User: The target is a WYL domain-containing protein from Pseudomonadota: MQIITAIENKQLLSLTYKGLHRTVEPHAVGRSSTGNDVLRCYQITGAHTESGHDWNILTVAKIENLALTGQNFMAAQPDYKRGDKGMVTIYAEL

The starting binder is a nanobody, numbered sequentially rather than by an antibody scheme: QVQLVETGGGLVQPGGSLRLSCTASGFTFEYRSMTWYRQAPGKQRELVAVIYANGGRTNYTDSVRGRFTISRDNTKNMVYLQMNSLKPEDTAVYYCNVYFSDSWGQGTQVTVSS

Predicted structure:
């Protein structure tokens, strides 16, 4: 799974979500309590960023055009905490 | 076209300080996150610091955290890297860049040696 690879290697991901192109720092991927696979990520570029908040949780099944960028990020965001409470099972995390 | 000019490198003794500067042009500077990379002889280029466009949030690789400070001046399209408590292992050519970009300047040499 490209998302797991990106987390393990700290690679930026390129993707489209809800019609918007985004480049993100993937931080964790797992299954939510509703049974969906979800991605916790920090958005660094895109057509739109939600007001004042670059943290996103994306439903993996709704991600389009996912690609490894070949560019790396250096570390988790300073406010990131392992053990994402939105995930009942964590497949990979920083 | 993205243009990046790094200055401020030099020779310093261990424990010394340097401040690097980067002049950026060819894009809307205030909307882009900015980075510093370094490349030591025989090593791959590594990302050492980021300053995000959103709120001036910063991040660092572990080897420089607490010693280096990235900052920016959006009125002058400048990025800075304050390097304190320098160690021989910090010896490298330092490059600034736009986060998620492959346009590069010539860099500025930092040498930390007795």

Where do they meet?

Model: The target presents strands carrying T23, E25, Y42, I44 and T45, a helix with T49 and E50, and loops including L12, D54 and the stretch from Q71 to D79. The nanobody approaches mainly through CDR2 and CDR3. All structures and binding effects here are inferred by computation, not observed. Each variant is built on and compared with the incumbent, the best design so far.

User: What does Y52→F do?

Model: Binder Y52, in CDR2, hydrogen-bonds to target E25 and Q77 and lies against Y42. The variant ranks worse, with no reliable pose. Phenylalanine lacks only the hydroxyl, so those hydrogen bonds probably matter.

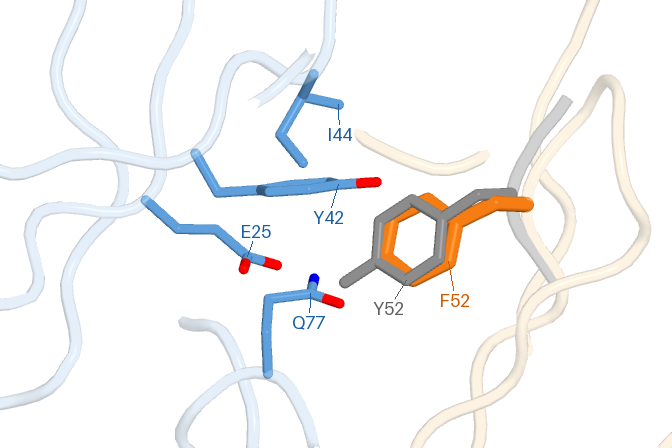
Y52→F near target E25, Y42 and Q77, with the old side chain gray, the new one orange and target residues blue. Here and below, any dashes link polar atoms that lie close in one sampled model; the description keeps to bonds found in a majority of the models.

User: And Y52→R + R57→Y?

Model: Besides Y52, this replaces CDR2's R57, which touches target Y42, hydrogen-bonds to Q77 and forms a salt bridge with D79. It ranks worse and finds no dependable placement. Moving the tyrosine and the charge apparently fails to rebuild their contacts.

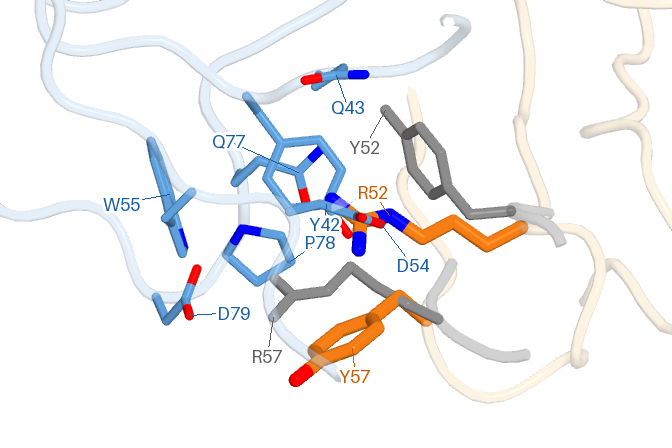
Y52→R + R57→Y, laid onto the earlier design's pose, near target Y42, Q77 and D79.

User: What about N54→H + F100→G?

Model: Binder N54, in CDR2, hydrogen-bonds to target D54, while F100, in CDR3, rests against target L12, T23, T69 and Q71. The pair ranks better and becomes the incumbent. H54 keeps the bond to target D54, and the G100 backbone bonds to Q71. Shedding the ring may let CDR3 settle closer, though either edit could be responsible.

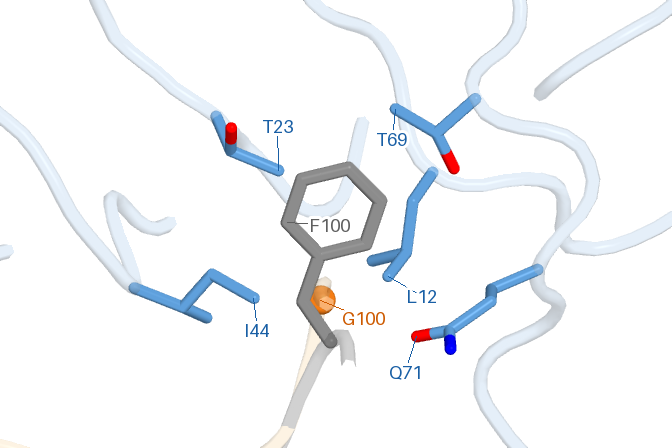
F100→G near target L12, T23, T69 and Q71.

User: How does Y52→R + R57→N fare?

Model: Binder Y52 links target E25 and Q77, and R57 reaches Y42, Q77 and D79. The result ranks worse. R52 only grazes E25 and Q77, and N57 holds no lasting contact. Binder Y99 gains target F73, which seemingly cannot make up for the lost polar bonds.

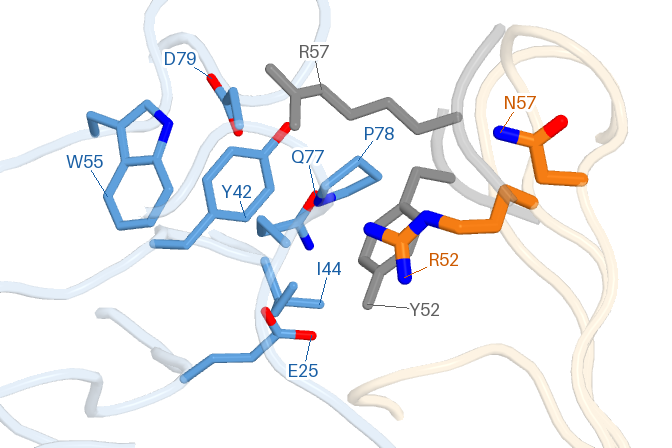
Y52→R + R57→N near target E25, Y42, Q77 and D79.

User: What happens with R32→S + Y52→R?

Model: Binder R32, in CDR1, brushes target T45, and Y52 bonds to E25 and Q77. This ranks far worse, without a trustworthy pose. Arginine might seem a natural partner for E25, but it probably cannot mimic a rigid ring holding a hydroxyl in place. The share due to R32→S is unknown.

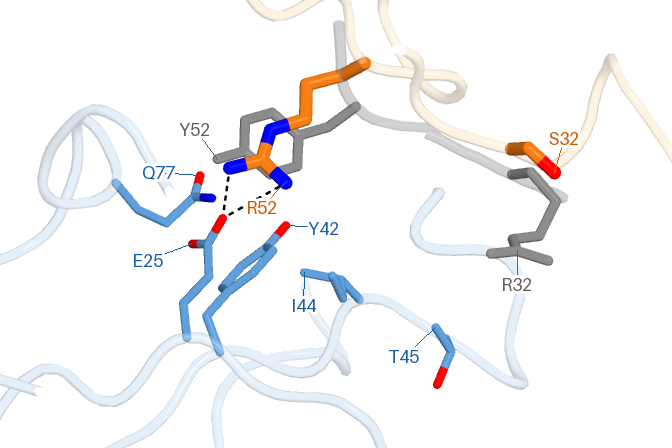
R32→S + Y52→R near target E25, T45 and Q77.

User: And Y99→F + G100→D?

Model: In CDR3, Y99 sits against target L12 and I44 and hydrogen-bonds to E25, while the G100 backbone bonds to Q71. The variant ranks far worse, and its placement is uncertain. It deletes a hydroxyl and puts a negative charge near an acidic and partly hydrophobic patch; either could hurt.

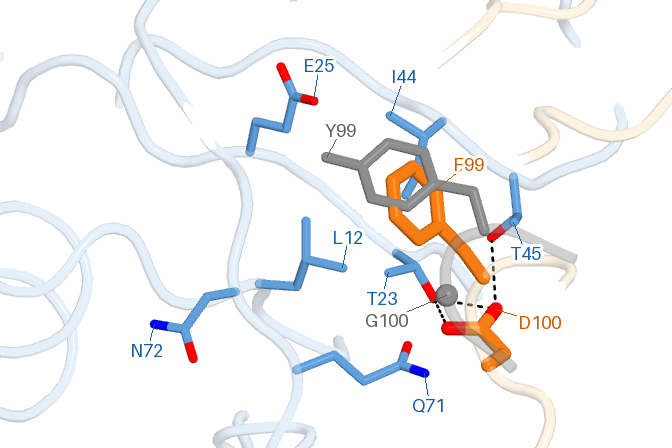
Y99→F + G100→D near target L12, E25, I44 and Q71.

User: What of Y52→Q + Y99→F?

Model: Both binder tyrosines hydrogen-bond to target E25. Replacing them ranks far worse and yields no convincing complex. Glutamine can donate hydrogen bonds but is shorter and more flexible, so E25 may be left without a well-placed partner.

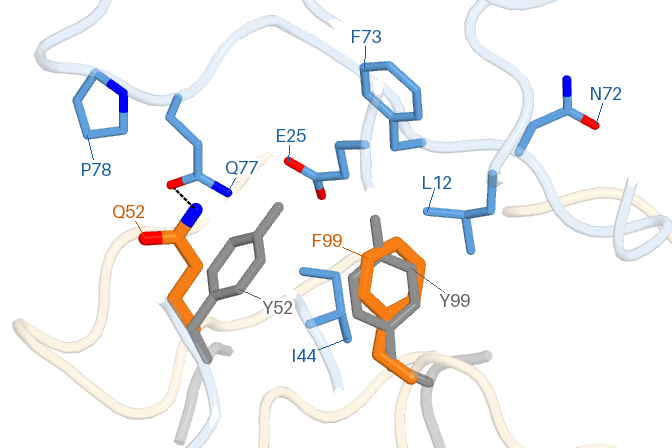
Y52→Q + Y99→F near target E25, I44 and Q77.

User: What does N97→Y do?

Model: Binder N97, at the base of CDR3, makes only glancing contact with target Q71. Tyrosine ranks far worse, with no settled pose. So faint a contact does not explain the drop; perhaps the ring crowds the interface or displaces the loop.

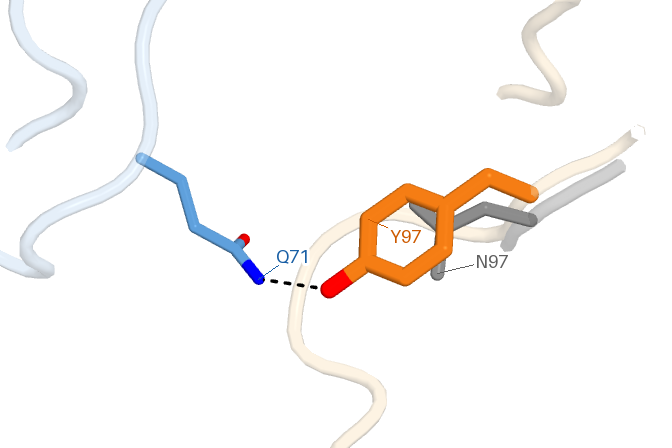
N97→Y near target Q71.

User: And Y52→G + Y99→F?

Model: Binder Y52 spans target E25, Y42 and Q77, and Y99 spans L12, E25 and I44. This pair ranks far worse, and no reliable arrangement emerges. Both hydroxyls facing E25 are gone, and glycine probably leaves a gap beside Y42.

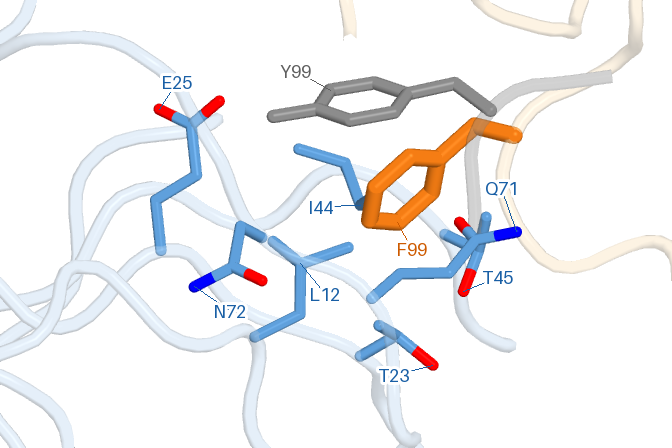
Y99→F, with the variant laid onto the earlier design's pose, near target L12, E25 and I44.

User: How about Y52→D + N59→L?

Model: Binder Y52 bonds to target E25 and Q77, while CDR2's N59 touches M74 and bonds to the A76 backbone. The variant ranks far worse and cannot be placed with confidence. Aspartate would likely repel E25, and leucine's side chain cannot hydrogen-bond.

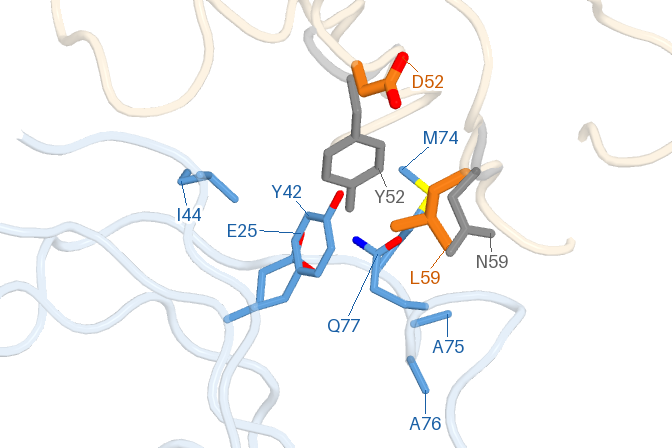
Y52→D + N59→L, laid onto the earlier design's pose, near target E25, M74, A76 and Q77.

User: What about N97→Q?

Model: Binder N97 just skims target Q71. Glutamine ranks better and joins the incumbent. Q97 hydrogen-bonds to Q71, and binder H54 now meets target T49. One extra methylene plausibly brings the amide within reach without tyrosine's bulk.

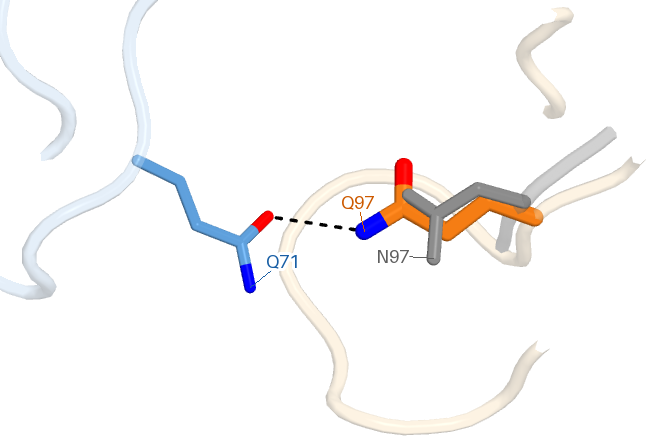
N97→Q near target Q71.

User: And Y31→L?

Model: Binder Y31, in CDR1, leans on E50 in the target's helix. Leucine ranks worse and keeps no consistent contact. It is probably too short to replace the ring, and offers nothing polar to an acidic neighbor.

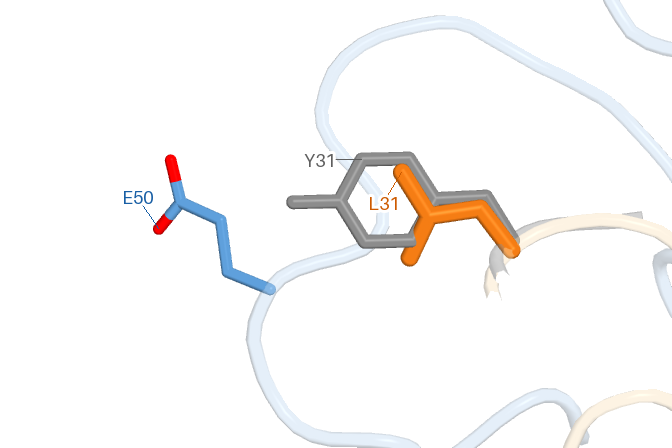
Y31→L near target E50.

User: What comes of R32→G + D102→Y?

Model: Binder R32 now rests on target T45, and CDR3's D102 lightly touches Q71. Together the edits rank far worse. Y102 bonds to the target's T69 backbone, but G32 loses its hold, and binder Y31 and H54 both lose target E50. Glycine may loosen CDR1, or the new ring may tilt the binder.

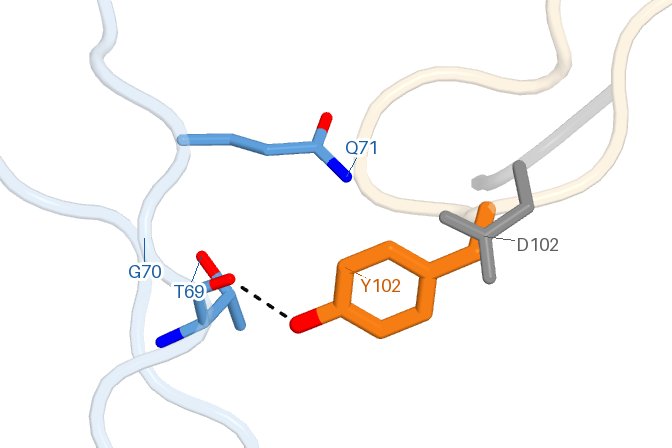
D102→Y near target T69, G70 and Q71.

User: What does Y99→V do?

Model: Binder Y99 covers target L12 and I44 and bonds to E25. Valine ranks far worse, leaving the pose unresolved. This single edit suggests that a small hydrophobic group is not enough: it likely neither fills the space nor satisfies the carboxylate.

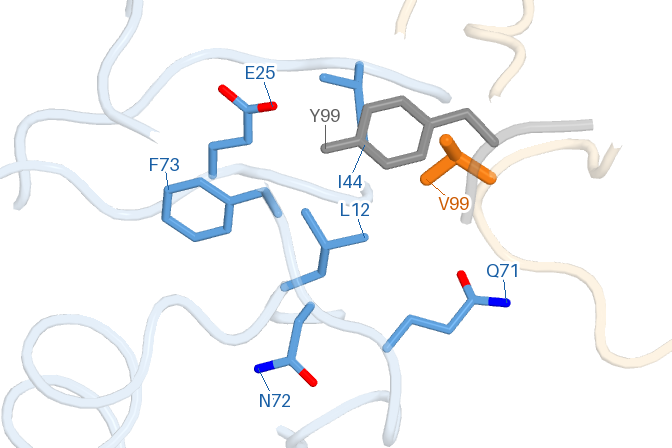
Y99→V near target L12, E25 and I44.

User: And R57→H + S101→T?

Model: Binder R57 bonds to target Y42 and Q77 and pairs with D79, while the backbone of CDR3's S101 bonds to Q71. The variant ranks better, so both edits carry forward. H57 keeps the Q77 bond and lies against P78, T101 keeps the backbone bond, and binder H54 loses target E50. The salt bridge appears dispensable. A compact polar ring may suit P78, or threonine may steady the loop.

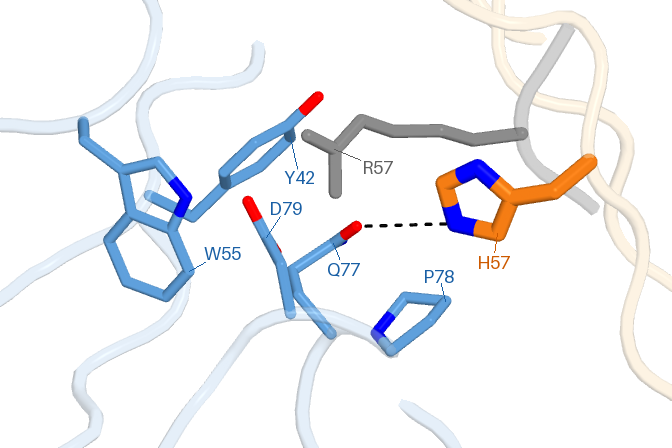
R57→H near target Y42, Q77, P78 and D79.

User: How does H54→N + G100→P do?

Model: Binder H54 touches target T49 and G52, bonding to the T49 backbone and to D54. G100 sits in loose contact with target L12, T23, I44, T45 and Q71. The pair ranks far worse, with no credible pose. Asparagine is compatible with the starting complex, so suspicion falls on proline, which restricts the backbone and lacks an amide hydrogen, though neither edit is tested alone.

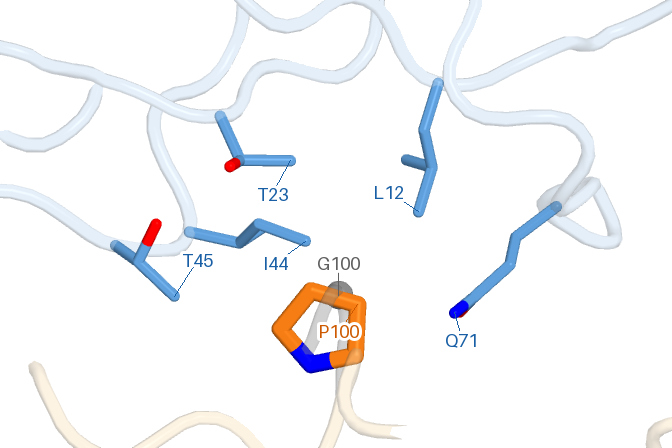
G100→P near target L12, T23, I44 and Q71.

User: What about R32→N + Y99→N?

Model: Binder R32 contacts target T45, and Y99 contacts L12, E25 and I44. This ranks far worse and gives no dependable structure. N99 is polar but probably too short to do tyrosine's job; the effect of N32 cannot be separated.

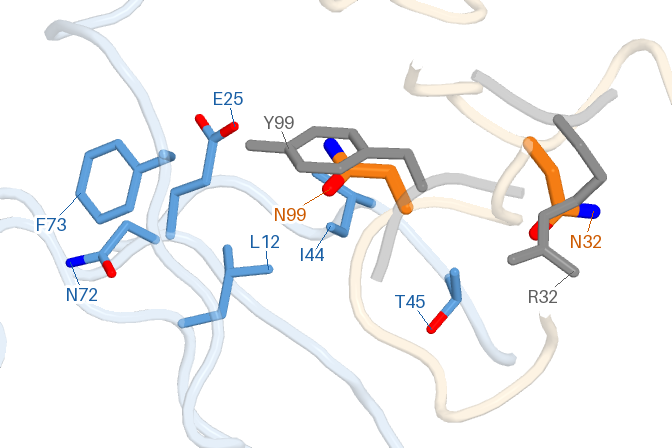
R32→N + Y99→N near target L12, E25, I44 and T45.

User: And H57→Y + T101→S?

Model: Binder H57 bonds to target Q77 and touches P78, and the T101 backbone bonds to Q71. The variant ranks worse. Y57 keeps P78 but loses the Q77 bond, while S101 retains its backbone bond. The missing bond is a plausible cause, although threonine's methyl may also matter.

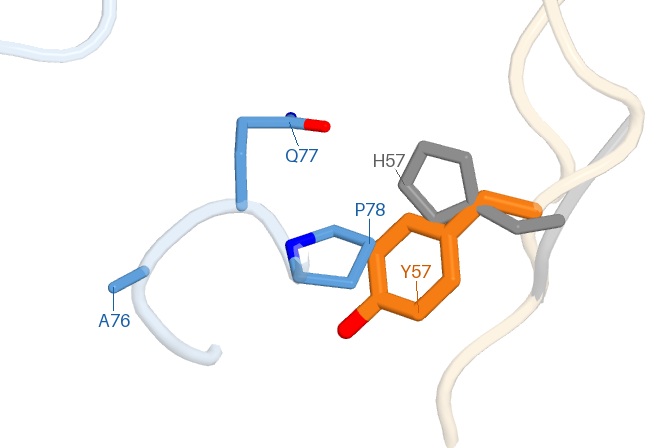
H57→Y near target A76, Q77 and P78.

User: Which design comes out best overall?

Model: The one carrying N54→H + R57→H + N97→Q + F100→G + S101→T. It ranks far better than the start, and its predicted interface is confident.

Its sequence is: QVQLVETGGGLVQPGGSLRLSCTASGFTFEYRSMTWYRQAPGKQRELVAVIYAHGGHTNYTDSVRGRFTISRDNTKNMVYLQMNSLKPEDTAVYYCQVYGTDSWGQGTQVTVSS

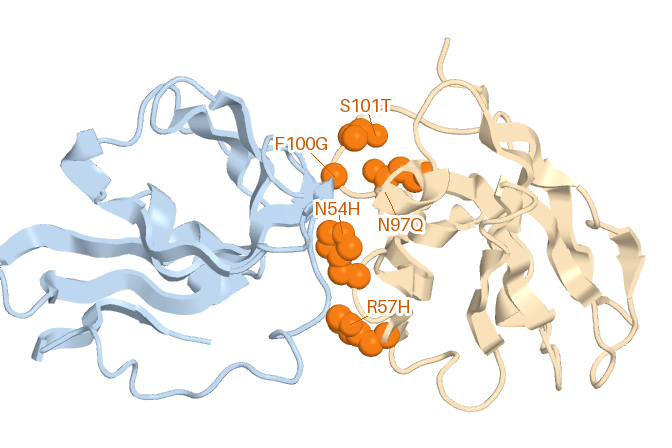
The whole final complex, with the target pale blue, the binder pale orange and side chains that differ from the start as orange spheres.

User: What does this target want from a binder?

Model: The predictions favor tyrosines at binder positions 52 and 99, both offering hydroxyls to target E25. The first also engages target Y42 and Q77, and the second covers L12 and I44. Every variant replacing either ranks worse.

Around them, the predictions favor polar side chains of the right reach. Binder Q97 bonds to target Q71 and, with paired edits clouding the credit, H54 serves target T49 and D54 while H57 serves Q77 and P78. Binder G100 and T101 accompany a CDR3 backbone bond to target Q71. Binder Y31 and R32 hold target E50 and T45, while N59 and framework L47 rest against target M74.

The predictions argue against losing either central tyrosine, adding a bulky ring at binder position 97 or shortening Y31. Less certainly, since these edits come in pairs, they disfavor trimming binder R32, tyrosine at 57 or 102, and proline or aspartate at 100.